Side-chain substitutions in a minibinder against a Vibrio RidA family protein

The target was a RidA family protein from Vibrio, with the sequence: MEFINTACAKQPNGHYSQATLISNTLYISEQLPDTAASVEKKDMAKEVERQTRSVLNNTLALTQAAGGTLQSIALVRFYSTDVKYWPILDQTFADFMGEHKPARAVICVASIKQDFWVMAEAIAEITMPTAEESCDGYHLCG

The starting minibinder had the sequence: GLPPEARLRIYRLRRRLEGYREFRARIKRQLREADSGEDREYYREMLEGVEEEIEQVEEALAAYQ

Structure prediction before any mutation:
Amino acid sequence: MEFINTACAKQPNGHYSQATLISNTLYISEQLPDTAASVEKKDMAKEVERQTRSVLNNTLALTQAAGGTLQSIALVRFYSTDVKYWPILDQTFADFMGEHKPARAVICVASIKQDFWVMAEAIAEITMPTAEESCDGYHLCG
Amino acid sequence: GLPPEARLRIYRLRRRLEGYREFRARIKRQLREADSGEDREYYREMLEGVEEEIEQVEEALAAYQ
């Protein structure tokens, strides 16, 4: 099992890793937005978009730190504090992913840490050579 | 030539470097498209983070020269 850490994602504030990799499966811990916790609510739609994009940026950063790509993301489970945010979250997700359509859930919860509106966890598939496959790489090199 | 463990380490580092460079390009695009100073500051901070990761991976790769 490998423990993934990258400066491109929010550092854990607690007893957990940003992500864990076992076999080809990356388990990505909760990702909170990196924006300021005290967000002025000038434009609800813009703020939901910002928080969703921040969460997805962190998710992608961890996936790529583990050697994956955007297409490696297999499941994104969103948590949101209000059902009215879902259309904006959905559009932001679609814009972020482009043609990639991972599994997805959106779950309404009472609250999120630091009064954020959006949070996510994710699972990715990381297909990299193992040490065993690299040892067999002498056949590929020679 | 290099031992198998070193070859695997180098391969993994190159995959991470490619990923970080793609991430950097994405964040730079988001910065160009940002329409507020607060958003631009957020993306600049993200860029600082990814540049540090790129530098660390490049340093690690240089150790195998």
């Amino acid at each position: 099992m490998e423990f993934i850490n990258t400066a491109c994602a929010k550092q854990p504030n607690g007893h957990y890793s940003q992500a864990t990799l076992i076999s080809n499966t990356l388990y990505i811990s909760e990702q909170l937005p990196d924006t300021a916790a005290s967000v002025e609510k000038k434009d609800m739609a813009k703020e939901v978009e910002r928080q969703t994009r921040s969460v997805l940026n962190n998710t992608l950063a961890l996936t790529q730190a583990a050697g994956g790509t955007l297409q490696s993301i297999a499941l994104v489970r969103f948590y949101s504090t209000d059902v009215k945010y879902w259309p904006i979250l959905d559009q932001t997700f679609a814009d972020f992913m482009g043609e990639h359509k991972p599994a997805r859930a959106v779950i309404c919860v009472a609250s999120i840490k630091q009064d954020f509106w959006v949070m996510a966890e994710a699972i990715a598939e990381i297909t990299m050579p193992t040490a065993e496959e690299s040892c067999d790489g002498y056949h590929l090199c020679g | 030539g290099l031992p198998p463990e070193a070859r695997l380490r180098i391969y993994r580092l190159r995959r991470r470097l490619e990923g970080y460079r793609e991430f950097r390009a994405r964040i730079k695009r988001q910065l160009r498209e940002a329409d507020s100073g607060e958003d631009r500051e957020y993306y600049r901070e993200m860029l600082e983070g990814v540049e540090e990761e790129i530098e660390q991976v490049e340093e690690a790769l240089a150790a195998y020269q």

All structures and outcomes described here were computational predictions, and none was tested by experiment.

(1) The E53A substitution, in the binder's second helix, ranked worse than the starting design, which remained the parent. Glu53 had rested against target Thr6, Ala7 and Cys8 and hydrogen-bonded to the Ala7 backbone. The alanine variant could not be placed reliably on the target, suggesting that the longer polar side chain helped to secure this loop.

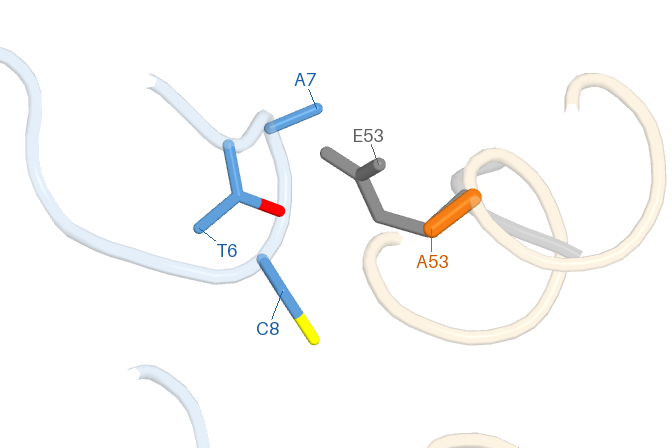
E53A, with the old side chain in gray, the new one in orange, and target Thr6, Ala7 and Cys8 in blue. Only one of the repeated predictions is pictured each time, with dashes for its possible hydrogen bonds; the text goes by what most predictions agree on, which may be fewer bonds.

(2) With M46K, also in the second helix, predicted binding was far stronger. Methionine had simply lain against target Asn57, whereas lysine formed a salt bridge with target Asp34 and hydrogen bonds to Asn58 and the Cys8 backbone. Binder Tyr42 also gained a hydrogen bond to target Asn57. A charged amine probably suited this cluster of acceptors better than a nonpolar side chain, and the variant became the parent.

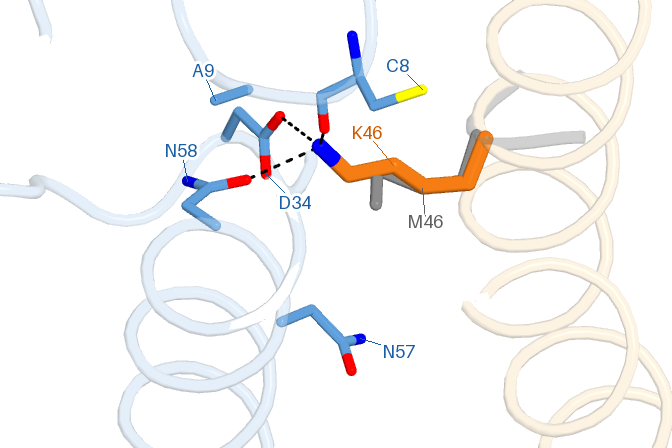
M46K among target Cys8, Asp34, Asn57 and Asn58.

(3) Y11M, in the first helix, was predicted to be neutral and was not kept. Tyrosine had touched target Pro129 and Leu140; methionine retained Pro129 and exchanged Leu140 for Thr130 and Ser134. One set of contacts apparently served as well as the other.

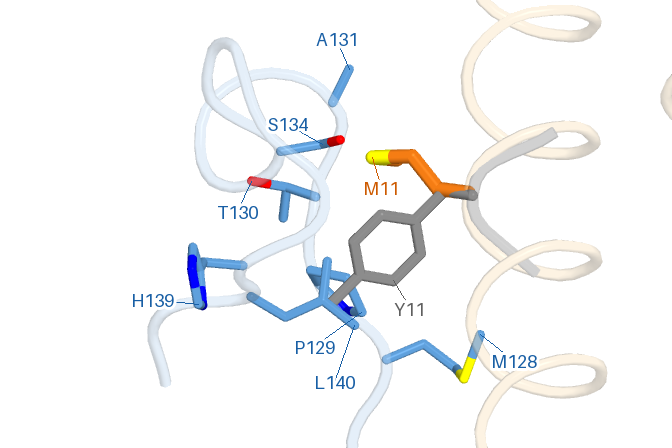
Y11M beside target Pro129, Thr130, Ser134 and Leu140.

(4) Y43L left the ranking about the same, and the parent was retained. The second-helix tyrosine had leaned on target Arg53, while leucine found no lasting partner. Binder Glu53 gained a hydrogen bond to target Thr6, so the lost packing may have been either minor or offset.

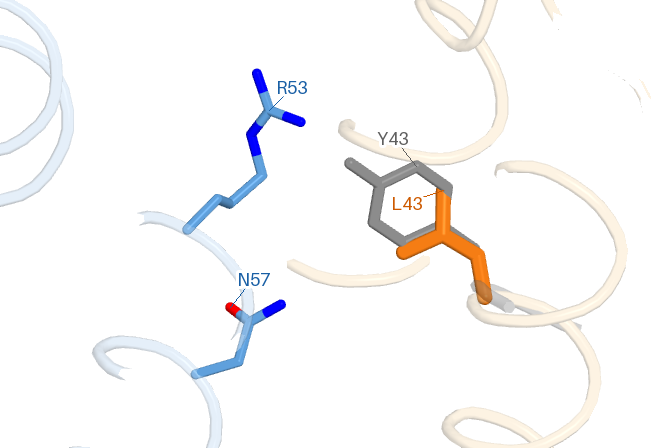
Y43L with target Arg53 and Asn57.

(5) G19S was predicted to be strongly deleterious and was discarded. In the parent, the backbone of this first-helix glycine hydrogen-bonded to target Gln64. No dependable arrangement of the complex emerged with serine. The helix may have approached the target too closely here to admit even a small side chain.

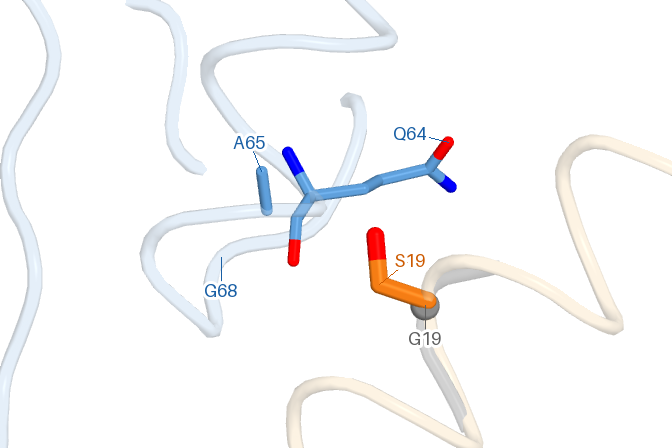
G19S laid onto the parent's pose, near target Gln64, Ala65 and Gly68.

(6) F23T, in the first helix, ranked far worse than the parent. The phenyl ring had nestled among target Cys8, Asn57, Leu60 and Ala61. Threonine instead hydrogen-bonded to target Gln64, and the binder shifted, losing the bonds from its Gly19 to target Gln64 and from its Arg26 to target Phe96. New polar contacts apparently could not replace a ring covering this largely nonpolar patch.

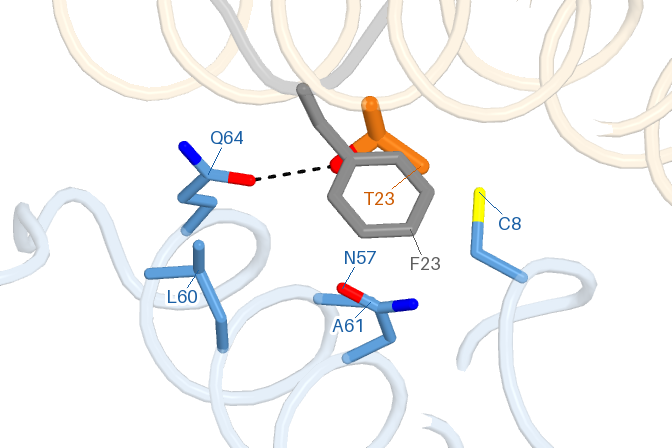
F23T amid target Cys8, Asn57, Leu60, Ala61 and Gln64.

(7) Predicted binding was essentially unchanged by L8M, early in the first helix, and the parent stood. Leucine had contacted target Pro129, Thr130 and Ala131, whereas methionine held no consistent contact. This implied that the leucine's packing had contributed little.

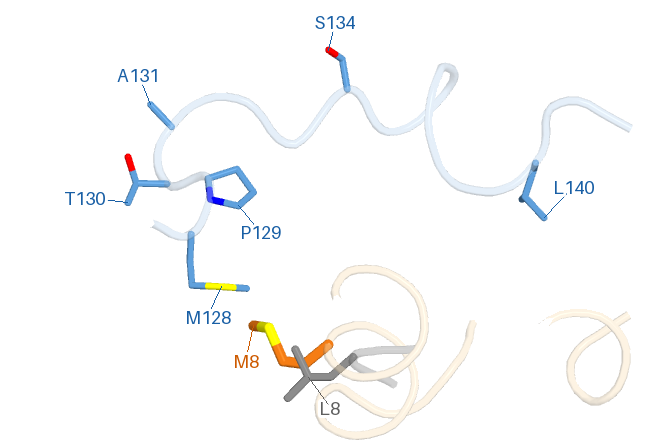
L8M alongside target Pro129, Thr130 and Ala131.

(8) L8Y, at the same position, ranked better and was carried forward with M46K. Tyrosine touched only target Pro129, but binder Arg7 now settled against target Ser134 and Cys135, and binder Arg12 gained a hydrogen bond to the backbone of target Ala66. The benefit may therefore have come from how the ring positioned the surrounding helix.

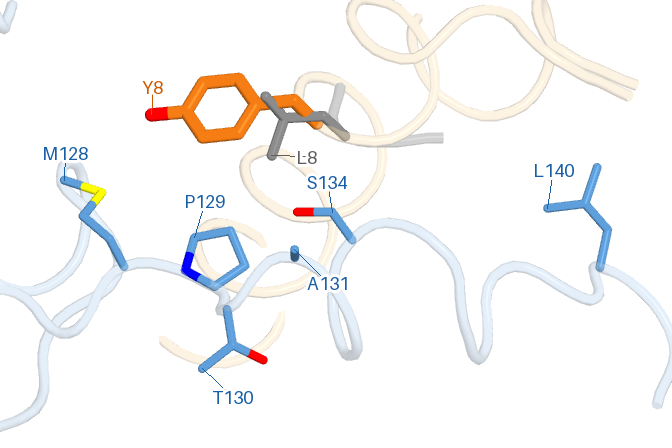
L8Y near target Pro129, Thr130, Ala131 and Ser134.

(9) R26F, in the first helix, made predicted binding far weaker. Phenylalanine preserved the packing against target Leu60 and Phe96 but could not reproduce arginine's hydrogen bond to the Phe96 backbone. Binder Phe23 also lost touch with target Asn57, and binder Arg7 with target Ser134 and Cys135. Arginine, which was retained, seemed to be needed for its polar tip as well as its aliphatic stem.

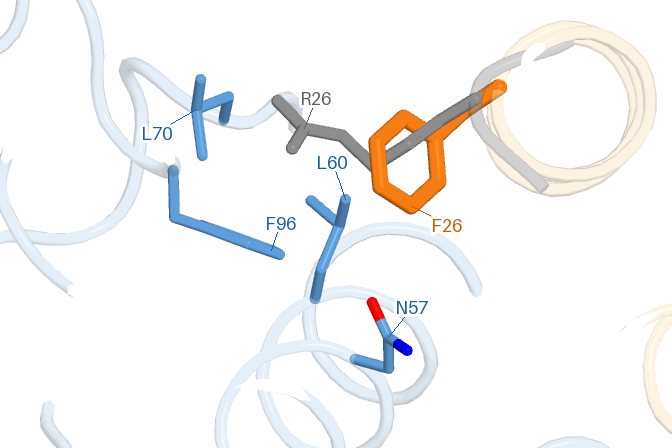
R26F with target Asn57, Leu60, Leu70 and Phe96.

(10) The F23M variant ranked far worse and was set aside. Methionine reached target Cys8, Ala61 and Gln64 but no longer Asn57 or Leu60, and the backbone bond from binder Gly19 to target Gln64 disappeared. Together with step 6, this suggested that hydrophobicity alone was insufficient and that the breadth and rigidity of the ring mattered.

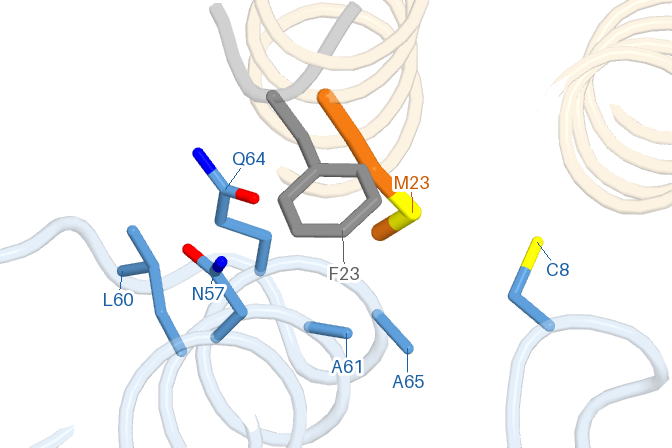
F23M among target Cys8, Asn57, Leu60, Ala61 and Gln64.

(11) R14N had no appreciable effect on the ranking and was not adopted. The first-helix arginine had donated hydrogen bonds to the backbones of target Gly137 and His139, and the shorter asparagine made no stable contact. These bonds, to a loop near the end of the target chain, appeared dispensable.

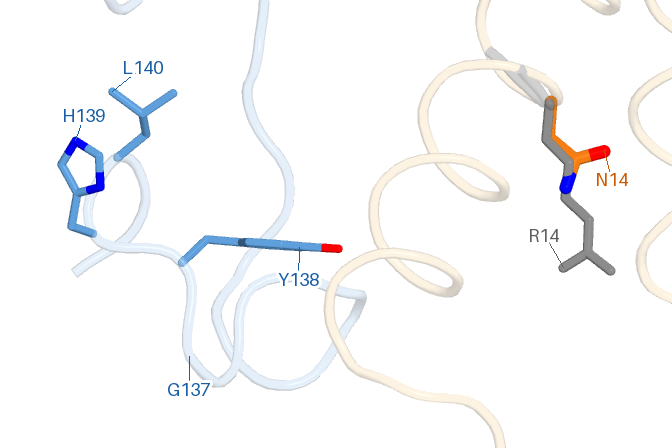
R14N next to target Gly137, Tyr138, His139 and Leu140.

(12) E38P was predicted to be neutral, leaving the parent in place. Glutamate had only grazed target Ala36, and proline made no persistent contact; binder Arg7 also lost its packing against target Ser134. Proline usually disrupts helices, but was perhaps tolerated because it lay near the beginning of the second one.

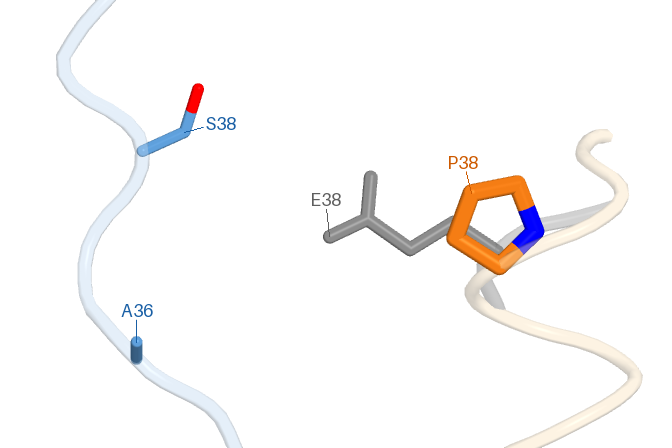
E38P with target Ala36 and Ser38.

(13) K46R weakened predicted binding, so the binder kept its lysine. Arginine made the same salt bridge with target Asp34 and the same hydrogen bonds to Asn58 and the Cys8 backbone, so its own contacts did not explain the result. Binder Tyr42, however, lost the bond to target Asn57 gained in step 2, possibly because the bulkier guanidinium group disturbed its surroundings.

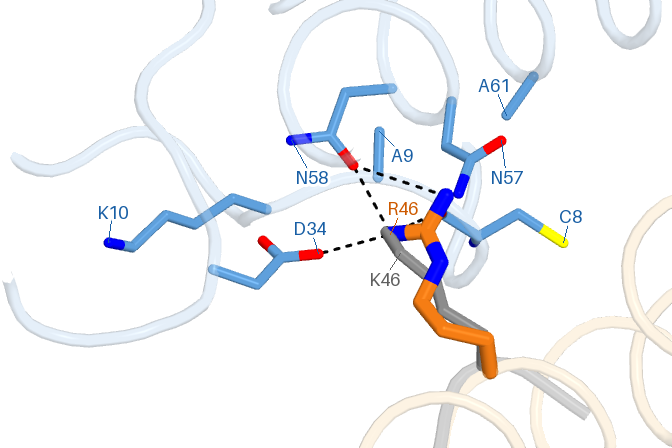
K46R amid target Cys8, Asp34, Asn57 and Asn58.

(14) R16F, in the first helix, was predicted to be highly deleterious and was rejected. Arginine had rested on target Ala65, while phenylalanine spread across Ala65, Ala66, Gly67 and Met128. Binder Tyr8 gained contacts too, but the Arg7 and Arg12 interactions acquired in step 8 were lost. The ring may have reseated this end of the helix unfavorably despite the added packing.

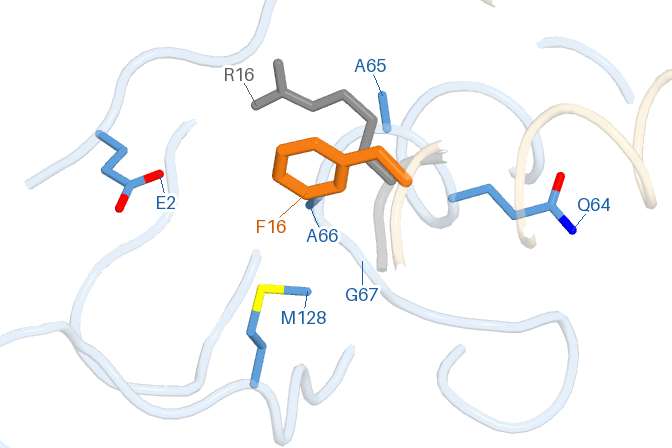
R16F beside target Ala65, Ala66, Gly67 and Met128.

(15) Q65I, at the binder's C-terminus, ranked level with the parent and was not kept. Neither glutamine nor isoleucine engaged the target in any sustained way, consistent with a position outside the interface.

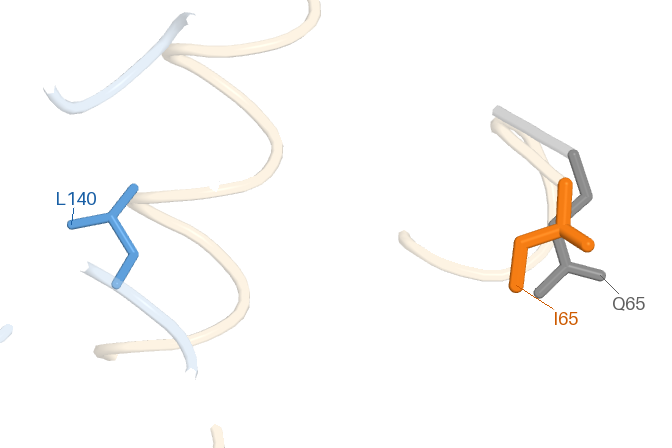
Q65I with target Leu140.

(16) Predicted binding was far weaker with R26Y, and the parent was unchanged. Tyrosine gave up arginine's contacts with target Leu60 and Phe96 to lie against, and hydrogen-bond with, target Asn57. Binder Phe23 and Gln30 both lost their hold on that asparagine, and Gln30 also left target Arg53. Neither aromatic replacement preserved the bond to the Phe96 backbone, a plausible shared cause of their poor rankings.

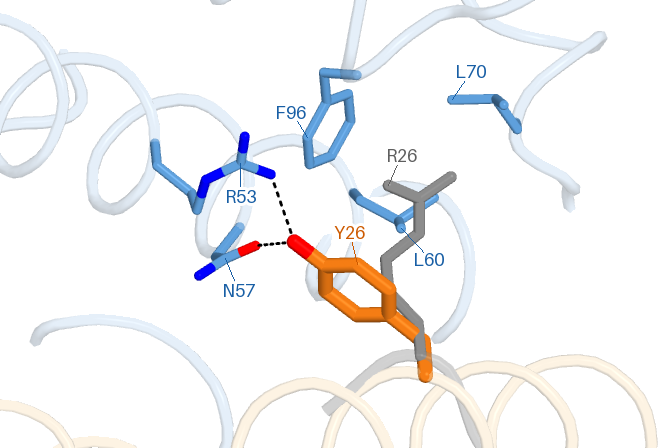
R26Y among target Arg53, Asn57, Leu60 and Phe96.

(17) Q30D, late in the first helix, ranked worse and was dropped. Glutamine had lain along target Arg53 and hydrogen-bonded to target Asn57, and aspartate maintained neither interaction. Although its charge might have complemented the arginine, it was probably too short, and it lacked glutamine's hydrogen-bond donor.

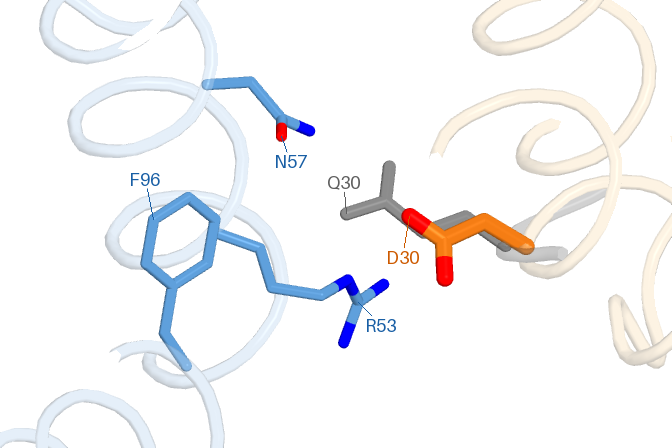
Q30D near target Arg53, Asn57 and Phe96.

(18) Y8W was predicted to be deleterious, and tyrosine was retained. Tryptophan kept the contact with target Pro129 and added Met128, but binder Arg7 lost its packing against target Ser134, and binder Arg12 its bond to target Ala66. Since the same Arg7 loss was tolerated in step 12, the Arg12 bond, perhaps displaced by the larger ring, offered the likelier explanation.

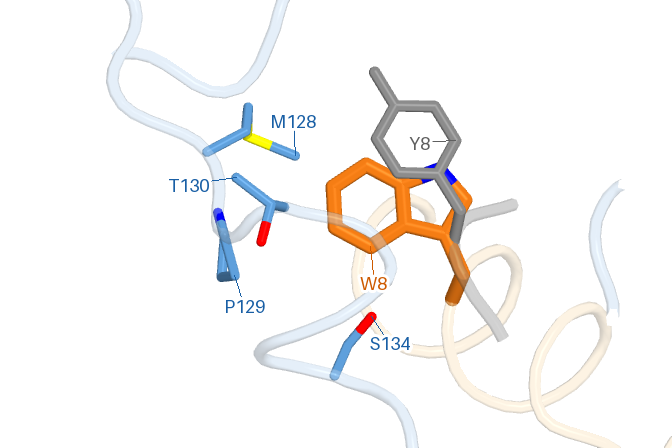
Y8W alongside target Met128, Pro129, Thr130 and Ser134.

The best design combined M46K and L8Y. It ranked far better than the starting design, and its interface was predicted with confidence. Its sequence was: GLPPEARYRIYRLRRRLEGYREFRARIKRQLREADSGEDREYYREKLEGVEEEIEQVEEALAAYQ

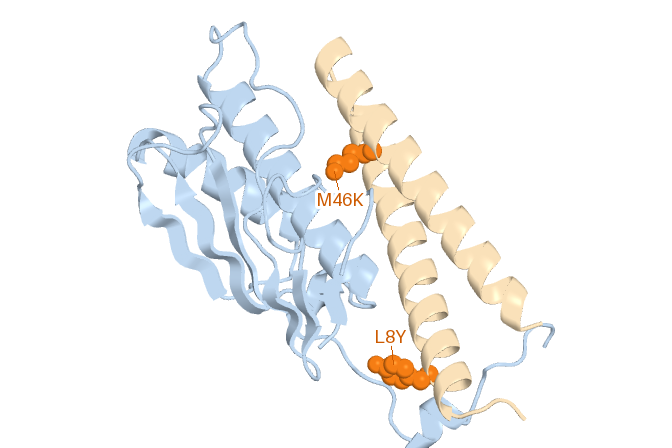
The final complex, with the target in pale blue, the binder in pale orange, and the L8Y and M46K side chains as orange spheres.

Overall, the predictions favored a binder with a closely fitted core on its first helix: glycine at position 19 beside target Gln64, phenylalanine at 23 over target Cys8, Leu60 and Ala61, arginine at 26 reaching the backbone of target Phe96, and glutamine at 30 bonding to target Asn57. Earlier in that helix, they preferred arginine to phenylalanine at 16, and tyrosine to leucine, methionine or tryptophan at 8. On the second helix, they favored lysine at 46 for the polar site formed by target Asp34, Asn58 and the Cys8 backbone, and glutamate at 53 against the target loop from Thr6 to Cys8.

Binder positions 11, 14, 38, 43 and 65 each tolerated the one substitution tried. The changes to avoid, on these predictions, were adding a side chain at 19, removing the ring at 23, placing aromatic residues at 16 or 26, shortening the side chains at 30 or 53, and enlarging the preferred residues at 8 or 46.